# Side-chain swaps in a minibinder against PhnG

A surface that mixes nonpolar side chains, exposed backbone and charged groups poses a chemical problem: a partner has to cover the greasy parts without stripping water from polar groups that it cannot pair. The site studied here, on the PhnG subunit of alpha-D-ribose 1-methylphosphonate 5-triphosphate synthase from Actinomycetota, was such a surface, with strands rich in valine, leucine and methionine alongside helices bearing glutamates.

The target sequence was: MPDTLTRERRCELLAAAGHEEIVTLAERLLADGVPRPTVVQAPEVGMVVLQVREPVEETRFYLGEVLVTECSVELDGVPGWCMRSGDDRIAALAGALLDAVAAAGLPALTDIDALCAAVAERQAAEEAAEWADIQATTVAFEELT

The starting binder, 74 residues long, was: GRVRARVKLPPYRLAVLRAILREYILNSDDETMADLRRALGVDDPSVSRAEVLALIDEKNIFDLSNGTAIIERF

The two are predicted to dock like this:
Amino acid sequence: MPDTLTRERRCELLAAAGHEEIVTLAERLLADGVPRPTVVQAPEVGMVVLQVREPVEETRFYLGEVLVTECSVELDGVPGWCMRSGDDRIAALAGALLDAVAAAGLPALTDIDALCAAVAERQAAEEAAEWADIQATTVAFEELT
Amino acid sequence: GRVRARVKLPPYRLAVLRAILREYILNSDDETMADLRRALGVDDPSVSRAEVLALIDEKNIFDLSNGTAIIERF
């Protein structure tokens, strides 16, 4: 089983990374000599419109909208891209840089994969904590009834 | 067919859009979830948010190659 993240999974995890951790890593890599990227698409705030396709009548049901920030860069001809929920231009730029660095295969890939592993571990811990809360709430409710 | 059937999104973009949908569903209020359950034909509040997300993937109602995610700018 390969230990290397797919770009798809890395992009997911970079999108889920917290503001401080993703910006701090990006700043550290730049300070350590990673070249500054060319910005192809400056960080842009927009919306993702979520729709459900109704299969019988083939109509679209509007579900909602999510505010997002999207950014594209190039690092020595290697593209990097990030989209994140929220209005956070700096984090989107950081994520796009990290995507480009990882795609370029620079030594910092190890640090980027470590960030992604920390995000994945945090998501797993949050899911475990939600499960524990559901069990505790269920027991408490049964004791009151 | 769909207008977008001939255009495929890159896999990394689809992965992020799916993650955005997942977060939206997991953080939606009960009213939004009731609307979503009704739209999916599972008007049953005992169906959890995680089960709703799995139903979307299983039924391909939000088939990410055929589904809709539109970015509108301010």
């Amino acid at each position: 089983m390969p230990d290397t993240l797919t770009r798809e999974r890395r992009c997911e995890l970079l999108a889920a990374a917290g503001h401080e951790e993703i910006v701090t890593l990006a700043e550290r890599l730049l300070a350590d000599g990673v070249p500054r990227p060319t910005v192809v698409q400056a960080p842009e705030v927009g919306m993702v419109v979520l729709q459900v396709r109704e299969p019988v009548e083939e109509t679209r049901f509007y579900l909602g909208e999510v505010l997002v920030t999207e950014c594209s860069v190039e690092l020595d001809g290697v593209p990097g891209w990030c989209m994140r929920s929220g209005d956070d231009r700096i984090a989107a730029l950081a994520g796009a840089l990290l995507d480009a660095v990882a795609a370029a295969g620079l030594p910092a890939l190890t640090d980027i994969d470590a960030l992604c592993a920390a995000v994945a571990e945090r998501q797993a811990a949050e899911e475990a904590a939600e499960w524990a809360d559901i069990q505790a709430t269920t027991v408490a409710f049964e004791e009151l009834t | 067919g769909r207008v977008r059937a001939r255009v495929k999104l890159p896999p990394y973009r689809l992965a992020v859009l799916r993650a955005i949908l997942r977060e939206y569903i997991l953080n939606s209020d009960d009213e939004t979830m009731a609307d979503l359950r009704r739209a999916l034909g599972v008007d049953d509040p005992s169906v959890s948010r995680a089960e709703v997300l799995a139903l979307i993937d299983e039924k391909n109602i939000f088939d990410l190659s055929n589904g809709t995610a539109i970015i509108e700018r301010f």

All structures and outcomes came from computed models assessed at the interface, and none was measured. Each variant was made from, and compared with, the best design up to that point, called the parent sequence.

1. Leu17Val shortened a side chain in the binder's first helix that had rested against target Val48. Predicted binding was improved. Val17 only grazed target Val48 and Met83, but the binder shifted: its Arg4 reached target Val49 and formed a salt bridge with Glu65, and its Val16 met target Glu12. Binder Pro11 left target Glu8, and binder Tyr24 lost its contact and hydrogen bond with target Leu63. The smaller residue probably allowed a better overall seating. Val17 entered the parent sequence.

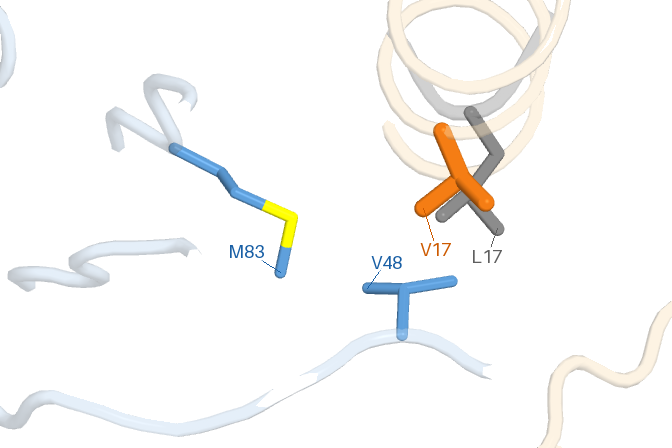
Leu17Val beside target Val48 and Met83, with the old side chain in gray, the new one in orange and target residues in blue. In every panel, a dashed line is a polar contact in that particular model; the text goes by what most predictions agree on, which may be fewer bonds.

2. Ala39Leu/Ile70Thr changed a second-helix residue touching target Phe61 and a second-strand residue that met target Val49 through both packing and a backbone hydrogen bond. Predicted binding was essentially unchanged. Both positions kept their partners, and Thr70 added a hydrogen bond to target Gln51. However, binder Asp63 lost a hydrogen bond to that same glutamine, and binder Phe62 left target Val52, so gains and losses may have cancelled. The parent sequence was retained.

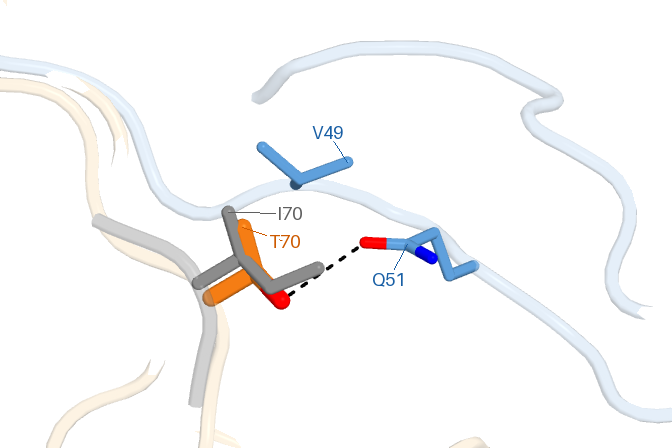
Ile70Thr with target Val49 and Gln51.

3. Pro11Phe put an aromatic ring at a first-helix position that had no consistent target contact in the parent sequence. The calculation was indifferent, and the swap was not kept. Phe11 lay against target Glu8, but a charged, flexible side chain presumably offered the ring little useful nonpolar surface.

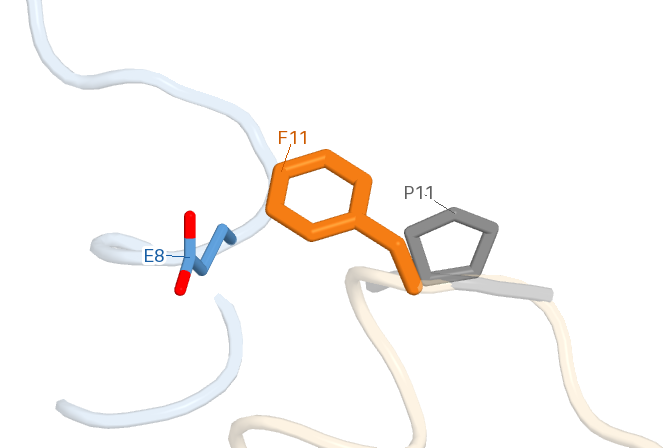
Pro11Phe next to target Glu8.

4. Tyr24Leu/Asp63His altered the first helix and a loop. Binder Tyr24 had covered target Leu50 and Val66, while binder Asp63 had hydrogen-bonded to target Gln51 and formed a salt bridge with Arg60. The variant was strongly disfavored by the calculation and was discarded. In a shifted pose, Leu24 touched target Gly64 and Val66, and His63 had no stable partner. Binder Arg4 lost target Val49 and Glu65, although binder Leu40 gained target Val52. Losing the loop's polar contacts was a plausible cause, but this variant could not separate the two swaps.

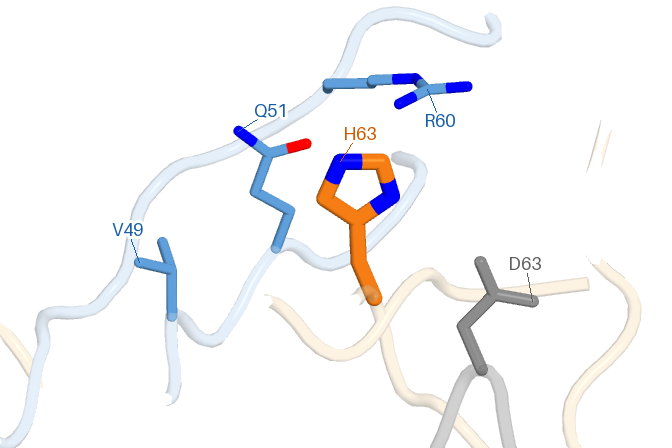
Asp63His near target Val49, Gln51 and Arg60, with the old binder laid onto the new pose.

5. Arg13Gln removed a positive charge from a first-helix residue lying against target Trp81. Predicted binding stayed about level, and the parent sequence stood. Gln13 still met the tryptophan, suggesting that this contact depended more on the side chain's carbon stem than on its charged tip.

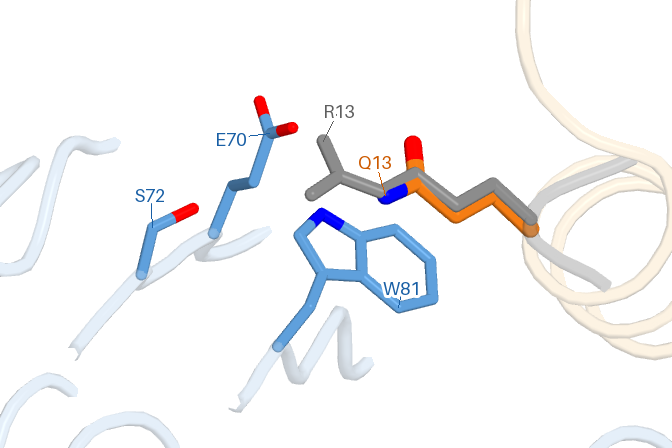
Arg13Gln with target Glu70, Ser72 and Trp81.

6. Tyr24Leu, now alone, replaced the ring that had covered target Leu50 and Val66. Predicted binding was reduced, and Tyr24 stayed. Leucine reached both residues, but binder Val16 lost target Glu12 and binder Ile20 lost target Arg84, so the larger ring may have helped position the whole helix. The penalty was smaller than in variant 4, implying that Asp63His had added to the damage there.

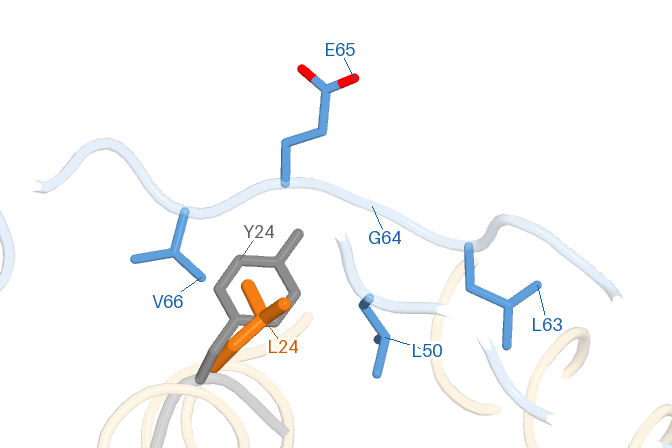
Tyr24Leu among target Leu50, Leu63, Gly64, Glu65 and Val66.

7. Ala15Leu/Leu21Lys changed two residues of the binder's first helix: Ala15 had touched target Glu8 and Glu12, and Leu21 had sat on target Val48 and Leu50. Predicted binding was sharply reduced, and the pair was dropped. Leu15 retained only Glu8, while Lys21 remained on the nonpolar patch. Farther away, binder Asp63 lost its backbone hydrogen bond to target Gln51, and packing against target Phe61 and Leu50 thinned. Burying lysine's charge was a likely cost, though crowding at position 15 could also have contributed.

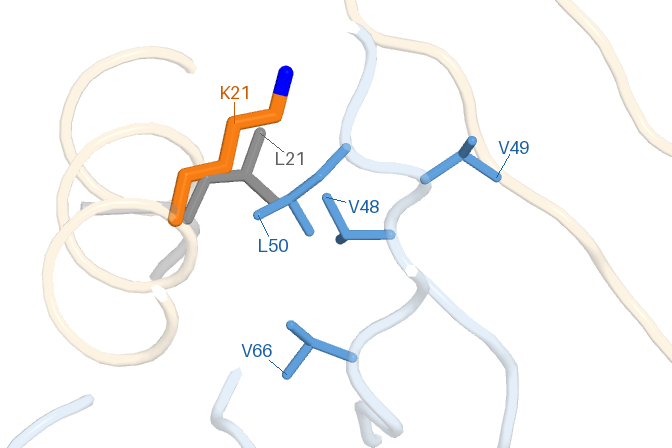
Leu21Lys with target Val48, Val49, Leu50 and Val66.

8. Arg13Lys/Leu64Phe combined a conservative swap beside target Trp81 with one at a loop position that lacked a regular target partner. The calculation showed no real preference, so neither was adopted. Lys13 kept the tryptophan contact, Phe64 stayed unengaged, and binder Val17 settled against target Val48. As with glutamine, a long side chain seemed sufficient at position 13.

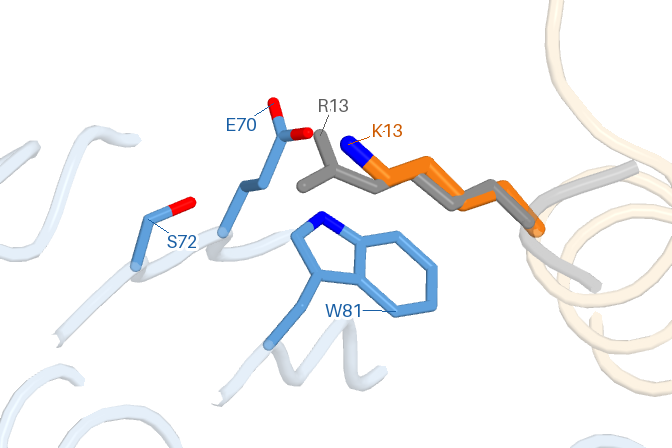
Arg13Lys near target Glu70, Ser72 and Trp81.

9. Val16Glu introduced an acid where the binder's first helix had nestled among target Cys11, Glu12, Trp81 and Met83. The calculation strongly disfavored it, and valine remained. Glu16 touched target Cys11, Ala15 and Cys82 and hydrogen-bonded to the backbone of Met83, but gave up the packing against Trp81 and Met83. That bond probably could not repay the cost of taking a carboxylate out of water and into a largely nonpolar pocket near target Glu12.

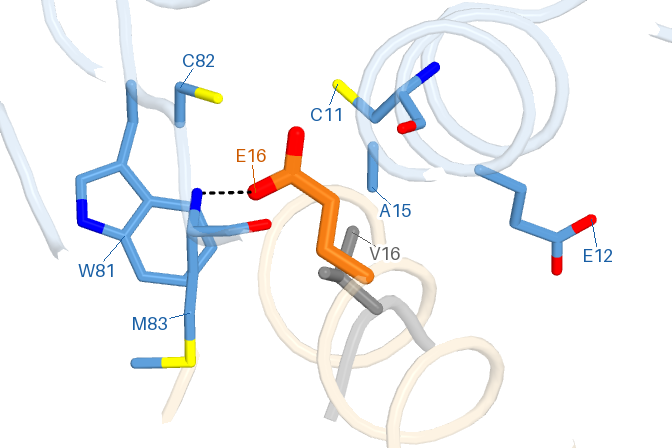
Val16Glu among target Cys11, Glu12, Ala15, Trp81, Cys82 and Met83.

10. Ile61Tyr/Ile71Trp brought in two aromatic residues. In a binder loop, Ile61 had touched target Val52 and Pro55 and paired its backbone with Arg53; in the second strand, Ile71 had only brushed target Met47 and Val48. Predicted binding was reduced, and the variant was set aside. Tyr61 kept Arg53 and Pro55 but lost Val52, while Trp71 reached target Val48, Val68, Glu70 and Met83. Binder Leu21 came off target Val48 and binder Arg4 off target Val49, so the added bulk may have displaced existing packing.

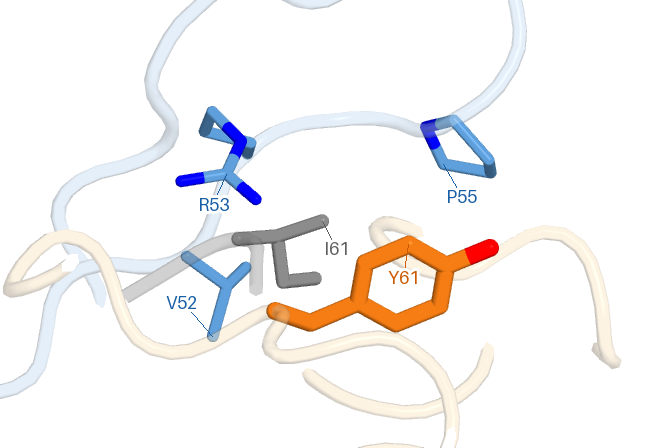
Ile61Tyr, from the double swap, with target Val52, Arg53 and Pro55.

11. Ile61Tyr by itself replaced the same loop residue beside target Val52, Arg53 and Pro55. Predicted binding was about the same, leaving the parent sequence in place. Tyrosine again preserved the backbone bond to Arg53 and the contact with Pro55. This tolerance pointed to Ile71Trp, at least in combination, as the liability in variant 10, despite the new contacts that tryptophan had made.

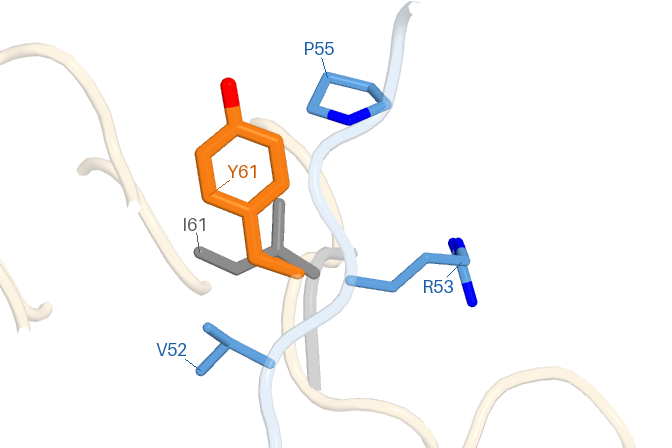
Ile61Tyr as a single swap, with target Val52, Arg53 and Pro55.

12. Arg6Glu reversed a charge in the binder's first strand that had lain close to the similarly charged target Arg60. It was neither favored nor disfavored by the calculation and was not carried forward. The like-charge pairing disappeared, but Glu6 formed no lasting contact, and binder Asp63 lost its backbone bond to target Gln51. Any relief of repulsion was perhaps small or offset.

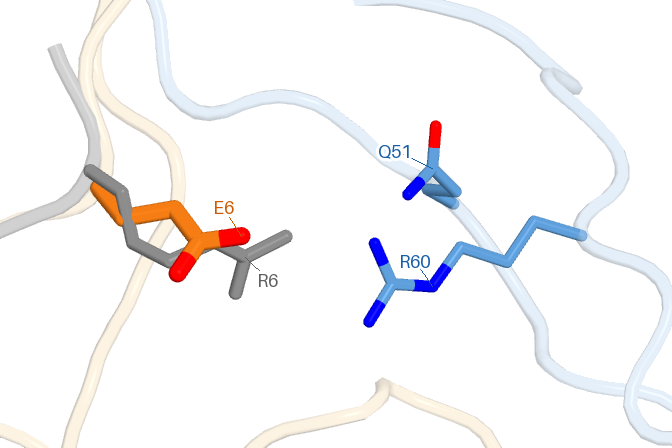
Arg6Glu near target Gln51 and Arg60.

13. Ile20His placed a polar ring in the first helix, where isoleucine had contacted target Val66, Val68, Met83 and Arg84. Predicted binding was effectively unchanged, and Ile20 was retained. Histidine lost Val66 but kept the others, reached target Ser85 and hydrogen-bonded to the backbone of Met83. It apparently filled enough of the space while finding a partner for its polar edge.

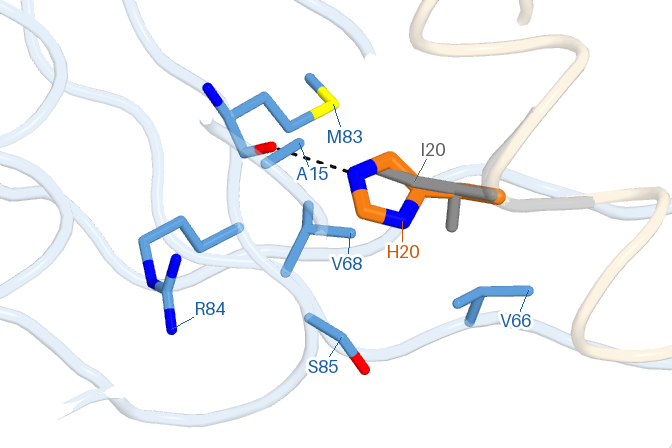
Ile20His among target Ala15, Val66, Val68, Met83, Arg84 and Ser85.

14. Ile20Asn put a smaller polar residue against the same target Val66, Val68, Met83 and Arg84. This swap was disfavored by the calculation and was not kept. Asn20 hydrogen-bonded to the backbone of target Ser85 but lost all of isoleucine's packing. Taken with histidine, this suggested that the position could accept polarity provided the side chain still filled the space.

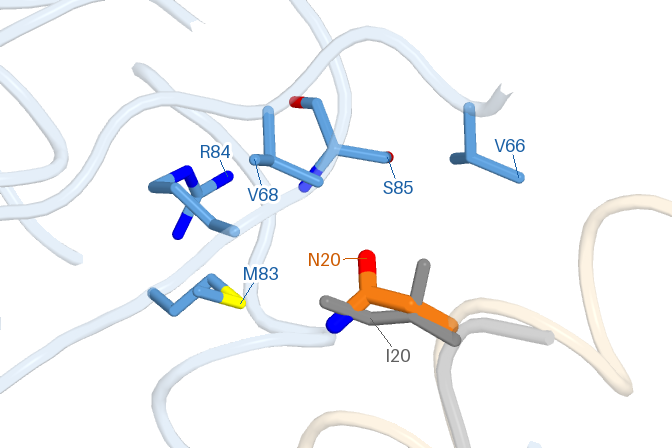
Ile20Asn with target Val66, Val68, Met83, Arg84 and Ser85.

15. Ala39Leu/Ala50Arg enlarged two binder alanines, the first touching target Phe61 and the second, in the third helix, making no persistent contact. The calculation favored the pair, and both joined the parent sequence. Leu39 met target Glu54 as well as Phe61, while Arg50 lay along target Glu127 and formed a salt bridge with Glu130. Binder Arg73 lost its salt bridge to target Glu44, and binder Phe62 left target Val52. Since Ala39Leu had brought no net gain in variant 2, reaching the acidic helix was a plausible explanation, but neither swap was tested alone.

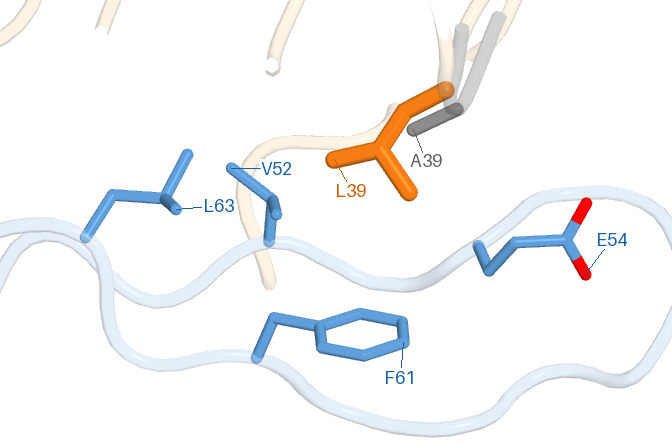
Ala39Leu with target Val52, Glu54, Phe61 and Leu63.

16. Arg4Gly/Glu72Val removed a charge from each binder strand. Arg4 had touched target Val49 and paired with Glu65, whereas binder Glu72 had sat near that same acid while bonding to the backbone of target Met47. Predicted binding held steady, and the parent sequence was kept. Gly4 made no stable contact, Val72 preserved the backbone bond and leaned on Met47, and binder Arg73 regained target Glu44. These gains, with the removal of a repulsion, may have balanced the loss of the arginine.

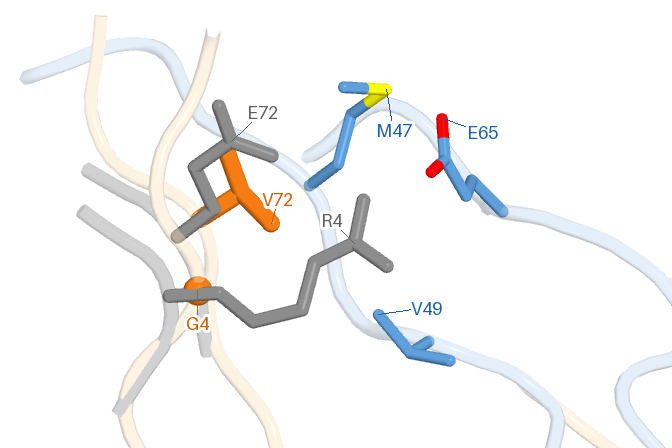
Arg4Gly and Glu72Val with target Met47, Val49 and Glu65.

17. Val16Ile added a single carbon to the side chain enclosed by target Cys11, Glu12, Trp81 and Met83. Predicted binding was greatly reduced, and the swap was rejected. Ile16 kept all but Glu12, and binder Tyr12 lost its contact with target Trp81. These modest changes did not fully explain so large a penalty, although a pocket with little spare room would fit both this result and that of Val16Glu.

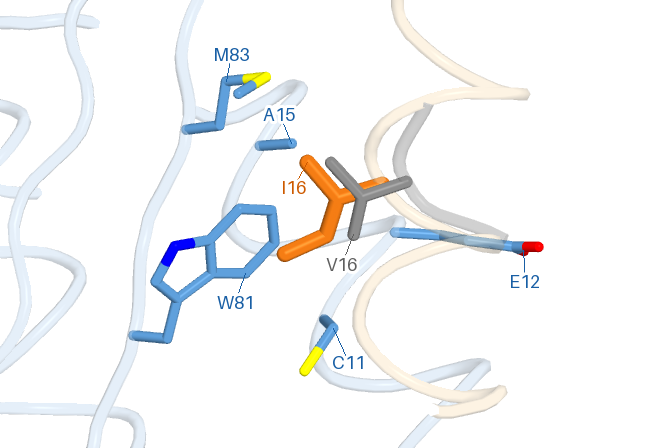
Val16Ile among target Cys11, Glu12, Ala15, Trp81 and Met83.

18. Phe62Ile exchanged an aromatic loop residue resting on target Leu50 for a smaller, branched one. Predicted binding was improved, and Ile62 passed into the parent sequence. It only skimmed target Leu50 and Gln51, but binder Leu39 reached target Pro55, binder Arg73 recovered its salt bridge with target Glu44, and binder Arg6 no longer lay close to target Arg60. Binder Asp63 gave up a hydrogen bond to Gln51. As at position 17, trimming a side chain seemed to help other residues settle.

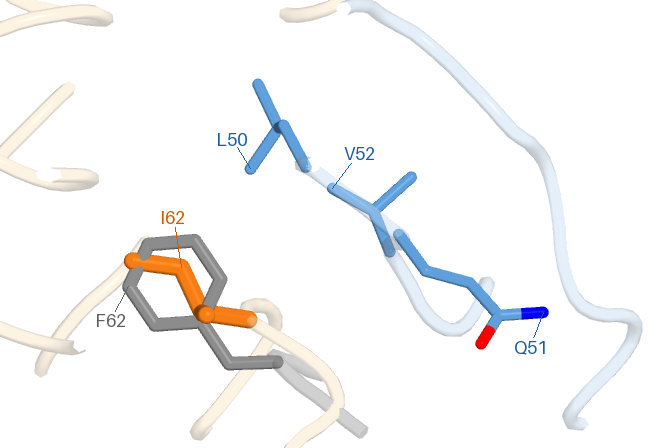
Phe62Ile beside target Leu50, Gln51 and Val52.

19. Leu39Val shortened the second-helix residue that had spanned target Glu54, Pro55 and Phe61. Predicted binding was much as before, so leucine stayed. Val39 traded Pro55 for target Val52, binder Asp35 gained target Leu63, and binder Asp63 lost some packing against target Arg60. This patch appeared to accommodate nonpolar side chains of several sizes.

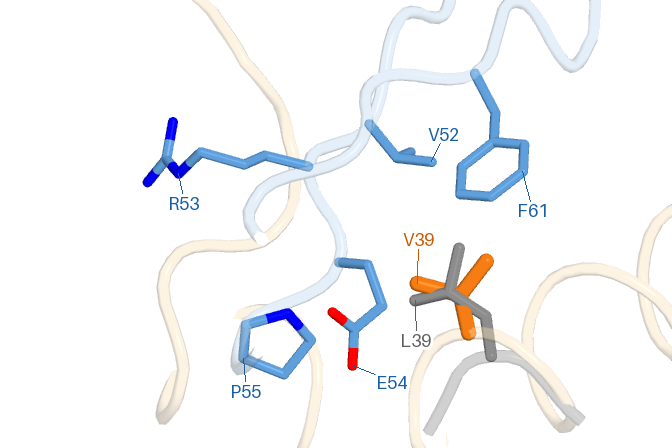
Leu39Val with target Val52, Arg53, Glu54, Pro55 and Phe61.

The best design overall was variant 18, which carried Leu17Val/Ala39Leu/Ala50Arg/Phe62Ile. Its predicted binding was greatly improved over the start, and its interface was modelled with confidence.

Its sequence was: GRVRARVKLPPYRLAVVRAILREYILNSDDETMADLRRLLGVDDPSVSRREVLALIDEKNIIDLSNGTAIIERF

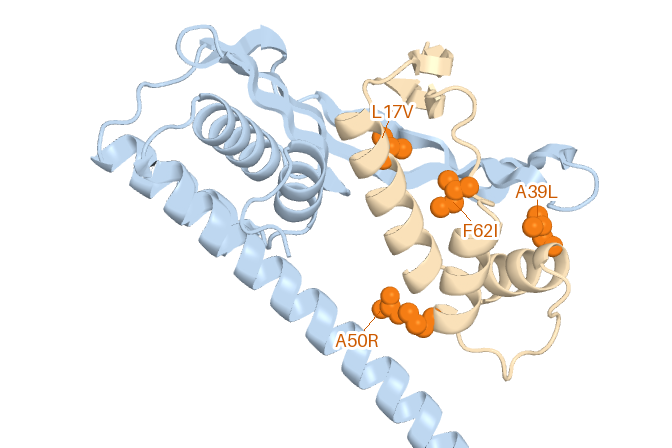
The final complex, with the target in pale blue, the binder in pale orange and side chains that differ from the start as orange spheres.

The predictions favored a binder whose first helix fitted closely onto the target's nonpolar face. Binder position 16 called for valine against target Cys11, Trp81 and Met83. Position 20 needed enough bulk to cover target Val68 and Met83, which isoleucine or histidine supplied, and position 24 preferred tyrosine to leucine over target Leu50 and Val66. Binder Leu21 completed this surface at target Val48 and Leu50. At binder positions 17 and 62, smaller branched residues were favored even though they made less direct contact.

Around that core, the favored design paired the backbone of binder residues 61, 63, 70, 72 and 74 with the target strand running from Val45 to Arg53. It also matched charges, with binder Asp63 facing target Arg60 and binder Arg50 facing target Glu130, although the evidence for both came from double swaps. Binder positions 6, 11, 13, 39 and 61 tolerated the alternatives tried. The calculations argued against a larger or charged residue at 16 and a small polar one at 20 and, less directly, against lysine at 21, histidine at 63 and tryptophan at 71.